The target is a Trm112 family protein, possibly a single domain of it, and the binder is a nanobody.

Target sequence: MNSELLEIICCPETKQELLLAERDVVRKINRSIRDGAIKNRGGETVKERIDGGLIRKDGTVLYPIRKDIPILLIDESIKL

Starting nanobody: QVQLQESGGGLVQAGGSLRLSCAASGSISDLNAMGWYRQAPGKEREFVATIRRFDITLYADSVKGRFTISRDNAKNTVYLQMNSLKPEDTAVYYCAVSKWSDSPYDIENDYWGQGTQVTVSS

This is the structural model for those sequences.
């Protein structure tokens, strides 16, 4: 993820700063995705692994990153 | 219904350490945030730290680097390790748990403990 992009992007819901998720967090999320144990905020079970994540500064939601693209859609975000 | 049992408060010299514990029991399956808040005499209750899914942690700026929140999922227990304590950390510390919320800074948690006194002498 380009560090200059991180300075520009924000949460589409609250405009808060987004922080890059640590590798260990991404691994834990991918384990839960594999187990079918994660629903996004749109109510759908997340079936595709993530390559990274952007965590809102308040720590309550994560936006997936796939193929170097942040998916900044509220319905695709994951409750933390 | 959820019950919260706090322990670990006390009197300590500045620079010392304490470890707070909070055990949660009851109907806890849909709770996803556990945390610590504190209230000093004459002040409003304030956020200290939370731990959420996937061990995501958040700390108040005043405690970053000195306090560590952790969780034992098998015991449904959250801990607050408080190092390098300062007299300014003197407060009643409350454990709280909640369903998912938009902000940890709002003091509208679903369940609160009774509080445990932490006193840091100079």
């Amino acid at each position: 993820m380009n560090s200059e992009l991180l300075e520009i992007i924000c949460c589409p819901e609250t405009k808060q700063e987004l922080l890059l998720a640590e590798r260990d967090v991404v691994r834990k999320i991918n384990r839960s995705i594999r187990d079918g144990a994660i629903k996004n905020r749109g109510g759908e079970t997340v079936k595709e692994r993530i390559d990274g994540g952007l965590i809102r500064k308040d720590g309550t939601v994560l936006y997936p990153i796939r193929k170097d693209i942040p998916i900044l859609l509220i319905d695709e975000s994951i409750k933390l | 219904q959820v019950q919260l049992q706090e322990s670990g408060g006390g009197l300590v010299q500045a620079g010392g350490s304490l470890r707070l514990s909070c055990a949660a029991s009851g109907s806890i399956s849909d709770l996803n945030a556990m945390g610590w808040y504190r209230q000093a005499p004459g002040k409003e209750r304030e956020f200290v730290a939370t731990i959420r899914r996937f061990d995501i942690t958040l700390y108040a700026d005043s405690v970053k680097g000195r306090f560590t929140i952790s969780r034992d999922n098998a015991k449904n227990t959250v801990y607050l390790q408080m190092n390098s304590l300062k007299p300014e950390d003197t407060a009643v510390y409350y454990c709280a748990v909640s369903k998912w919320s938009d902000s940890p800074y709002d003091i509208e948690n679903d369940y609160w403990g009774q509080g445990t006194q932490v006193t840091v002498s100079s």

The site spans the target's helical residues V25, K28, I29 and S32, strand residues I55 and V61, and loop residues A37, I38, R41, K57 to T60 and I78 to L80. Numbering is sequential along each chain, not by an antibody scheme. All structures and binding effects here are computed, and none has been tested experimentally.

Each mutant carries substitutions in the template, the best nanobody so far.

## Mutant 1: R53V + D102Y + S103T

Binder R53 hydrogen-bonds to the target's K79 backbone and rests against L80. Binder D102 sits near the like-charged target E13 and makes a backbone hydrogen bond to R56, while binder S103 grazes target D58 and T60. This mutant is predicted to engage the target far less tightly than the template does. It has no reliable placement, and the three effects cannot be separated.

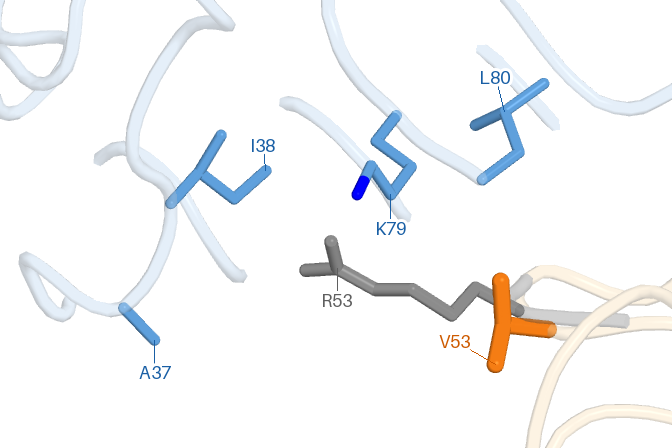
R53V near target A37, I38, K79 and L80, with the old side chain gray, the new one orange and target residues blue. The close-ups each come from a single predicted structure, whose polar contacts are dashed; only those that persist from model to model count as bonds in the text.

## Mutant 2: N32R + F54Y + D55Y

Binder N32 hydrogen-bonds to the target's L80 backbone, F54 nestles among target K28, I29, S32, I38 and L80, and D55 forms a salt bridge with K28. My expectation is that these substitutions greatly weaken binding. The model finds no convincing pose. Added bulk and the lost charge pairing could both contribute.

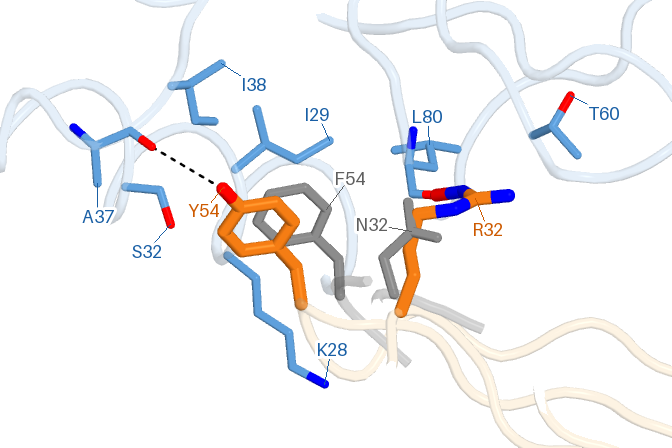
F54Y and N32R with target K28, I29, S32, I38 and L80.

## Mutant 3: F54Y

Only the F54 ring, lying between the target's helix and L80, changes here. The model expects binding to fall. Tyrosine keeps target K28, I29 and L80 but loses S32 and I38. The pose shifts: binder S103 gains a backbone hydrogen bond to target K79, and binder P104 moves from target D58 to R41. The hydroxyl probably fits poorly in this largely nonpolar pocket.

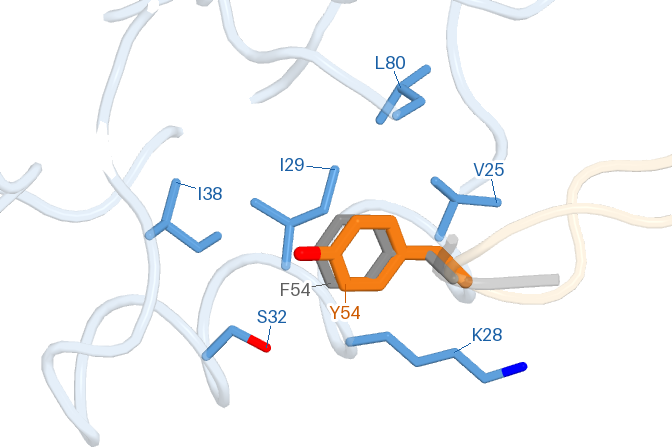
F54Y with target K28, I29, S32, I38 and L80.

## Mutant 4: N32L + R52F + D102E

Binder N32 and R52 both hydrogen-bond to the target's L80 backbone, R52 also leans on T60 and L80, and binder D102 lies near target E13. Modeled binding is much looser than the template's. No pose is dependable. Leucine and phenylalanine cannot donate side-chain hydrogen bonds, and glutamate retains the like charge, so several causes are plausible.

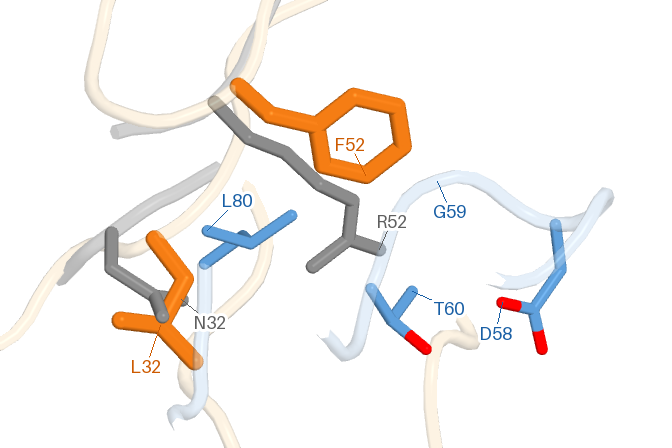
R52F and N32L with target D58, G59, T60 and L80.

## Mutant 5: F54I

Isoleucine replaces the ring that contacts target K28, I29, S32, I38 and L80. I expect this to weaken binding severely. The model cannot settle on a complex, suggesting that a smaller, branched hydrophobe does not fill the pocket.

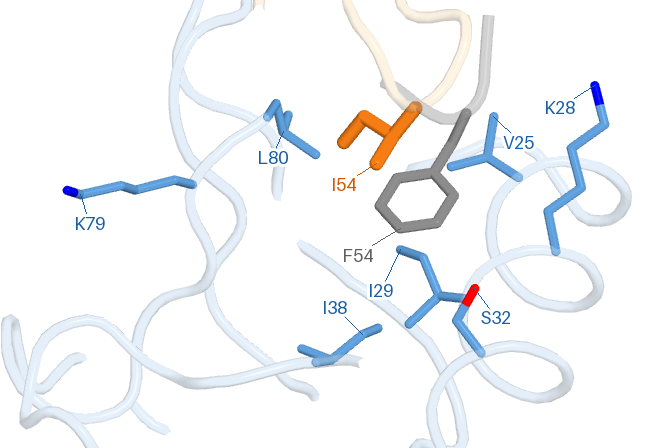
F54I laid onto the earlier design's pose, with target K28, I29, S32, I38 and L80.

## Mutant 6: F54L

Leucine takes the same place beside target I29, I38 and L80. The model expects binding to fall steeply. The pose is again uncertain. Moving the branch point does not help, so the ring's size and flatness probably matter.

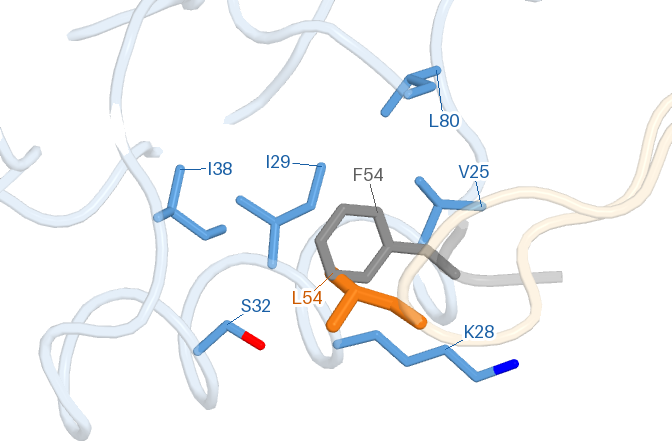
F54L with target K28, I29, S32, I38 and L80.

## Mutant 7: F54L + L58I + Y105F

The pocket residue F54 changes along with binder L58, which rests on target D58, and binder Y105, which only brushes it. Predicted engagement is far weaker than the template's. No trustworthy pose emerges. F54L does this alone, so little can be learned about its companions.

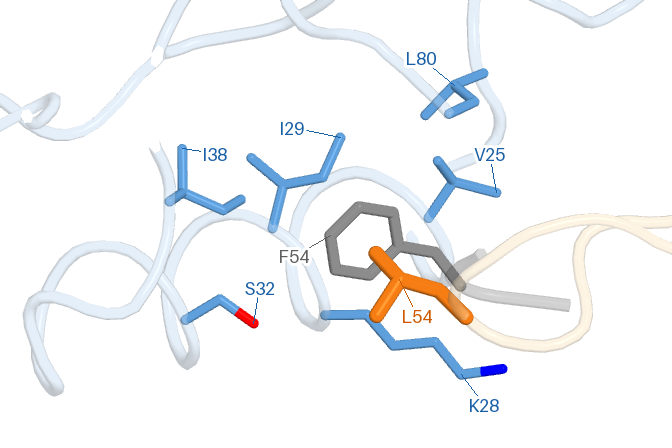
F54L with target V25, K28, I29, I38 and L80.

## Mutant 8: R52Y + L58Q + S101P

Binder R52 contacts target T60 and hydrogen-bonds to the L80 backbone, binder L58 meets target D58, and binder S101 skims target T60. My prediction is a large loss of binding. The complex is poorly defined. Removing arginine's hydrogen bond or constraining CDR3 with proline could be responsible.

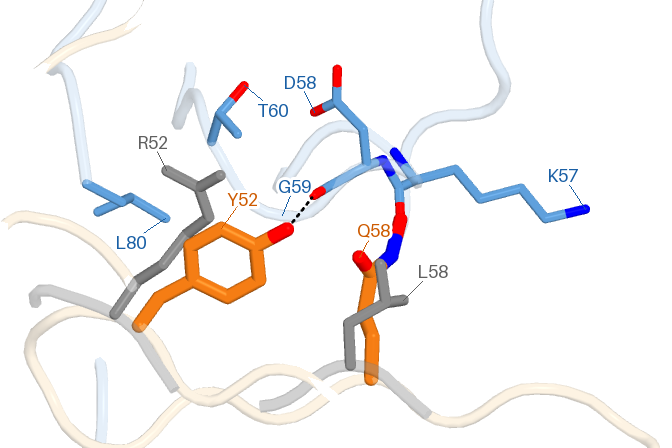
R52Y and L58Q with target D58, G59, T60 and L80.

## Mutant 9: I56V + S101T + D102Y

Binder I56 lies against target V25, I55 and L80. Binder S101 skims target T60, and binder D102 sits by target E13 and hydrogen-bonds to R56. The model expects binding to rise. Valine keeps the same hydrophobic partners, T101 makes no lasting contact, and Y102 just reaches target T60. Relief of charge repulsion or a better valine fit may explain the gain. All three substitutions enter the template.

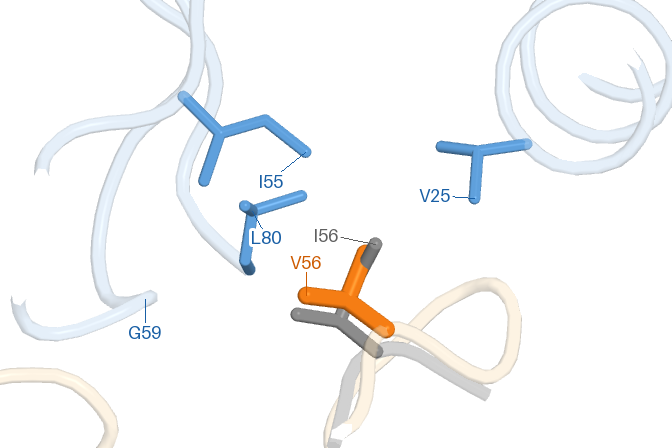
I56V with target V25, I55, G59 and L80.

## Mutant 10: R53V

Binder R53, which hydrogen-bonds to the target's K79 backbone and touches L80, now changes alone. The mutant is predicted to bind much less tightly than the template. Valine still touches L80 but loses the hydrogen bond, the likely cost. A bond gained between binder N32 and the target's L80 backbone does not compensate.

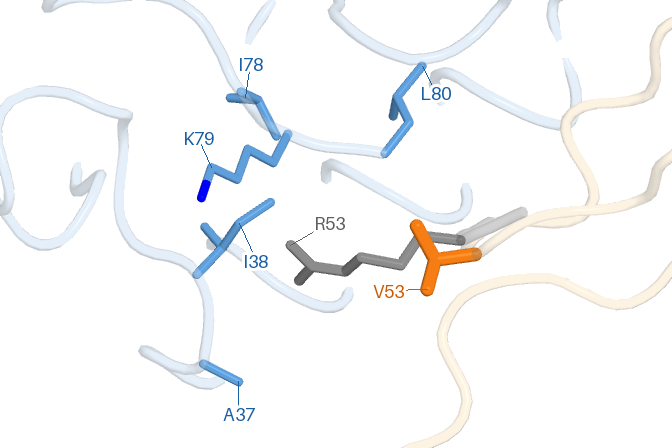
R53V with target A37, I38, I78, K79 and L80.

## Mutant 11: V56I

This restores isoleucine where binder V56 meets target V25, I55 and L80. I expect it to weaken binding. The partners are unchanged, so the contacts offer no explanation, though the extra carbon may crowd the patch. The reversal shows that valine contributes to the template's predicted advantage.

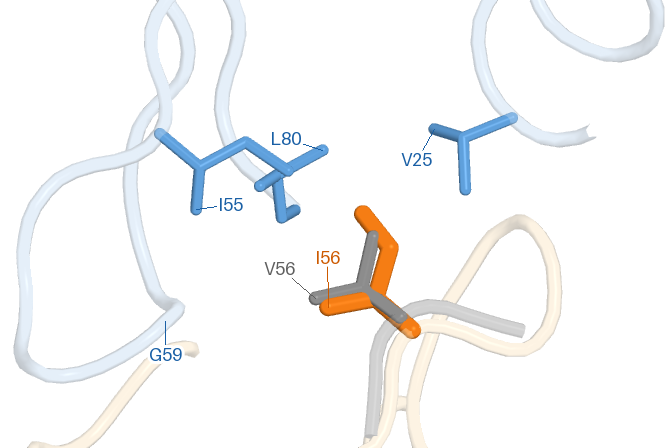
V56I with target V25, I55, G59 and L80.

## Mutant 12: N32I + L58G + W100F

Binder N32 now only grazes target L80, binder L58 rests on target D58, and binder W100 spreads over target R41, V61 and K79. The model expects binding to fall. None of the new residues holds a stable contact. Lost packing is a plausible cause, but no single substitution can be blamed.

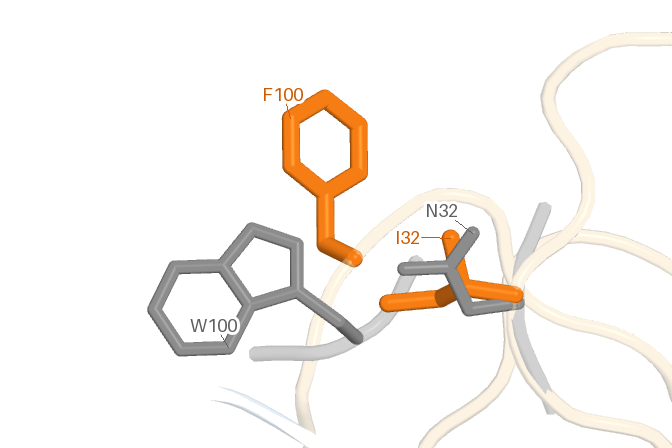
W100F and N32I, with the old binder laid onto the new pose and no target residue close enough to draw.

## Mutant 13: E108K

Binder E108, in CDR3, has no persistent contact with the target. The mutant is predicted to engage more tightly than the template. Lysine makes no lasting contact either, but binder R52 gains a hydrogen bond to the target's G59 backbone. The effect appears indirect, perhaps through loop shape or overall charge. E108K joins the template.

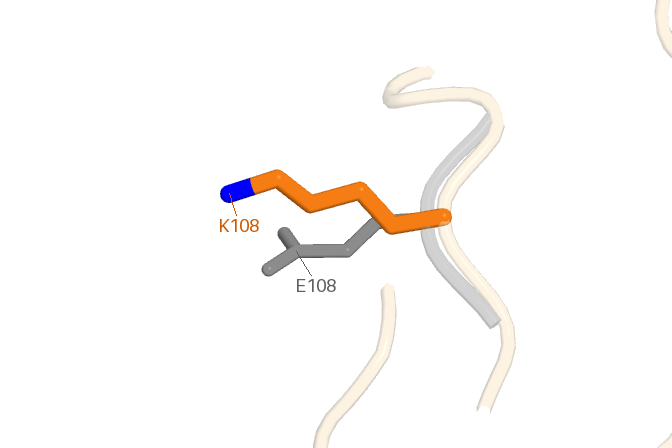
E108K, with no target residue close enough to draw.

## Mutant 14: R53V

In this template, binder R53 hydrogen-bonds to the backbones of target A37 and K79 and touches L80. My expectation is that valine weakens binding. Only its L80 contact remains, while binder R52 releases target G59 and binder S103 leaves target D58. Arginine's long polar reach seems to steady neighboring contacts too.

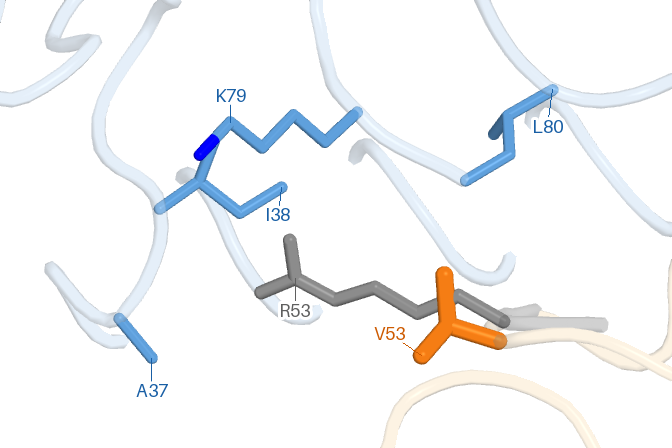
R53V with target A37, I38, K79 and L80.

## Mutant 15: F54Y + L58Q + W100E

Binder F54 fills its pocket, L58 lies on target D58 and G59, and W100 covers target R41, T60, V61 and K79. The model expects binding roughly to hold. Y54 again loses target S32 and I38, Q58 keeps leucine's partners, and E100 makes no steady contact. Binder N32 takes over the hydrogen bond to target L80 from R52, and binder T101 meets target T60. These shifts do not clearly explain why the losses are tolerated. The template stays unchanged.

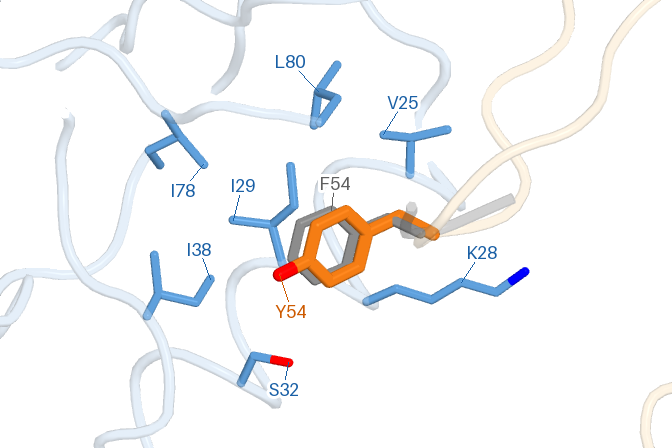
F54Y with target K28, I29, S32, I38 and L80.

## Mutant 16: V56S + S103L + Y105E

Binder V56 contacts target V25, I55 and L80, while binder S103 and Y105 both lie against target D58. Modeled engagement is far weaker than the template's. S56 keeps only V25, L103 and E105 lose their hold, and binder R52 leaves target G59 and T60. Polar serine on a hydrophobic patch and glutamate near an aspartate are both suspects.

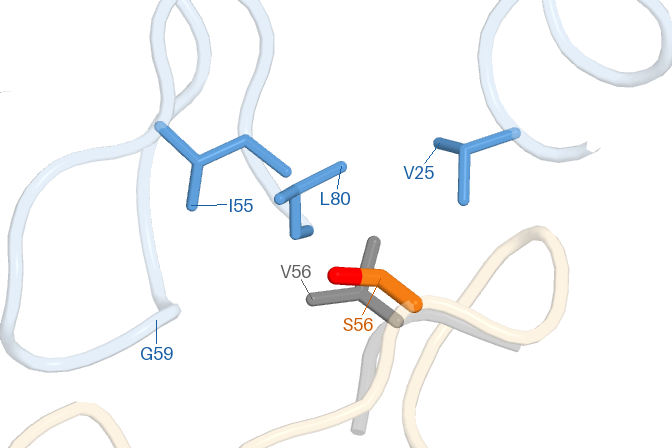
V56S with target V25, I55, G59 and L80.

## Mutant 17: F54N

Asparagine replaces the ring seated among target K28, I29, S32, I38 and L80. I expect binding to weaken sharply. No credible pose remains, probably because a small polar amide cannot supply the ring's nonpolar surface.

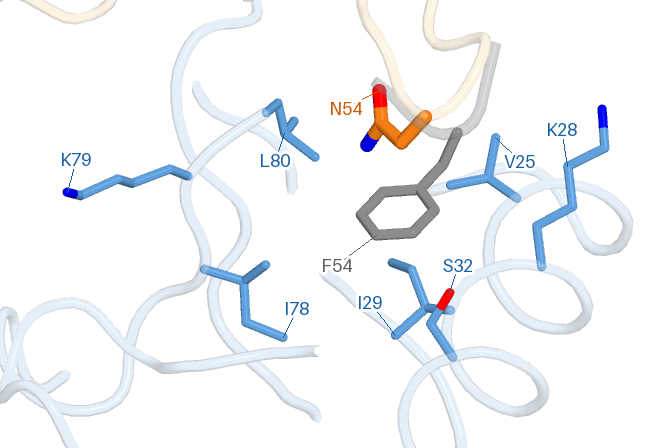
F54N laid onto the earlier design's pose, with target K28, I29, S32 and L80.

## What the target wants

The best design is mutant 13, carrying I56V + S101T + D102Y + E108K. Its modeled interface is confident, and its predicted binding is far better than the starting nanobody's.

Final sequence: QVQLQESGGGLVQAGGSLRLSCAASGSISDLNAMGWYRQAPGKEREFVATIRRFDVTLYADSVKGRFTISRDNAKNTVYLQMNSLKPEDTAVYYCAVSKWTYSPYDIKNDYWGQGTQVTVSS

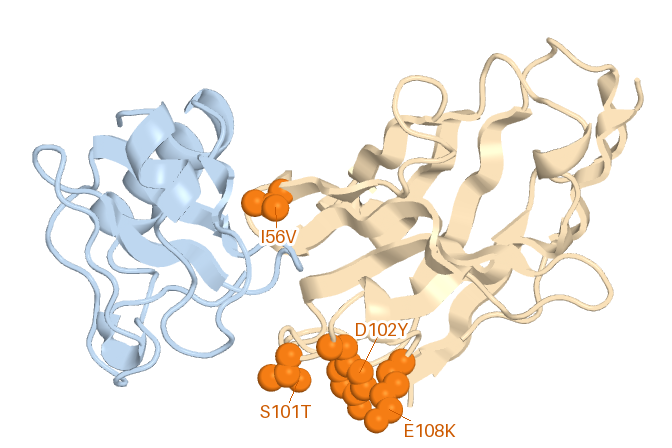
The final complex, with the target pale blue, the binder pale orange and side chains that differ from the start as orange spheres.

The predictions favor an interface carried by CDR2 around target L80. They favor phenylalanine at binder 54, a compact hydrophobic valine at 56, and arginine at 53 to reach the target's backbone. Binder R52 adds backbone hydrogen bonds and D55 pairs with target K28, though neither is tested alone.

Binder L58 and CDR3 residues 103 to 105 surround target D58. Binder W100 packs broadly, yet one combination tolerates its loss. The model prefers lysine to glutamate at binder 108, while T101 and Y102 are supported only in combination.

The changes the predictions most clearly argue against are aliphatic or small polar residues at binder 54, valine at 53 and isoleucine at 56. Even tyrosine at 54 lowers predicted binding when introduced alone.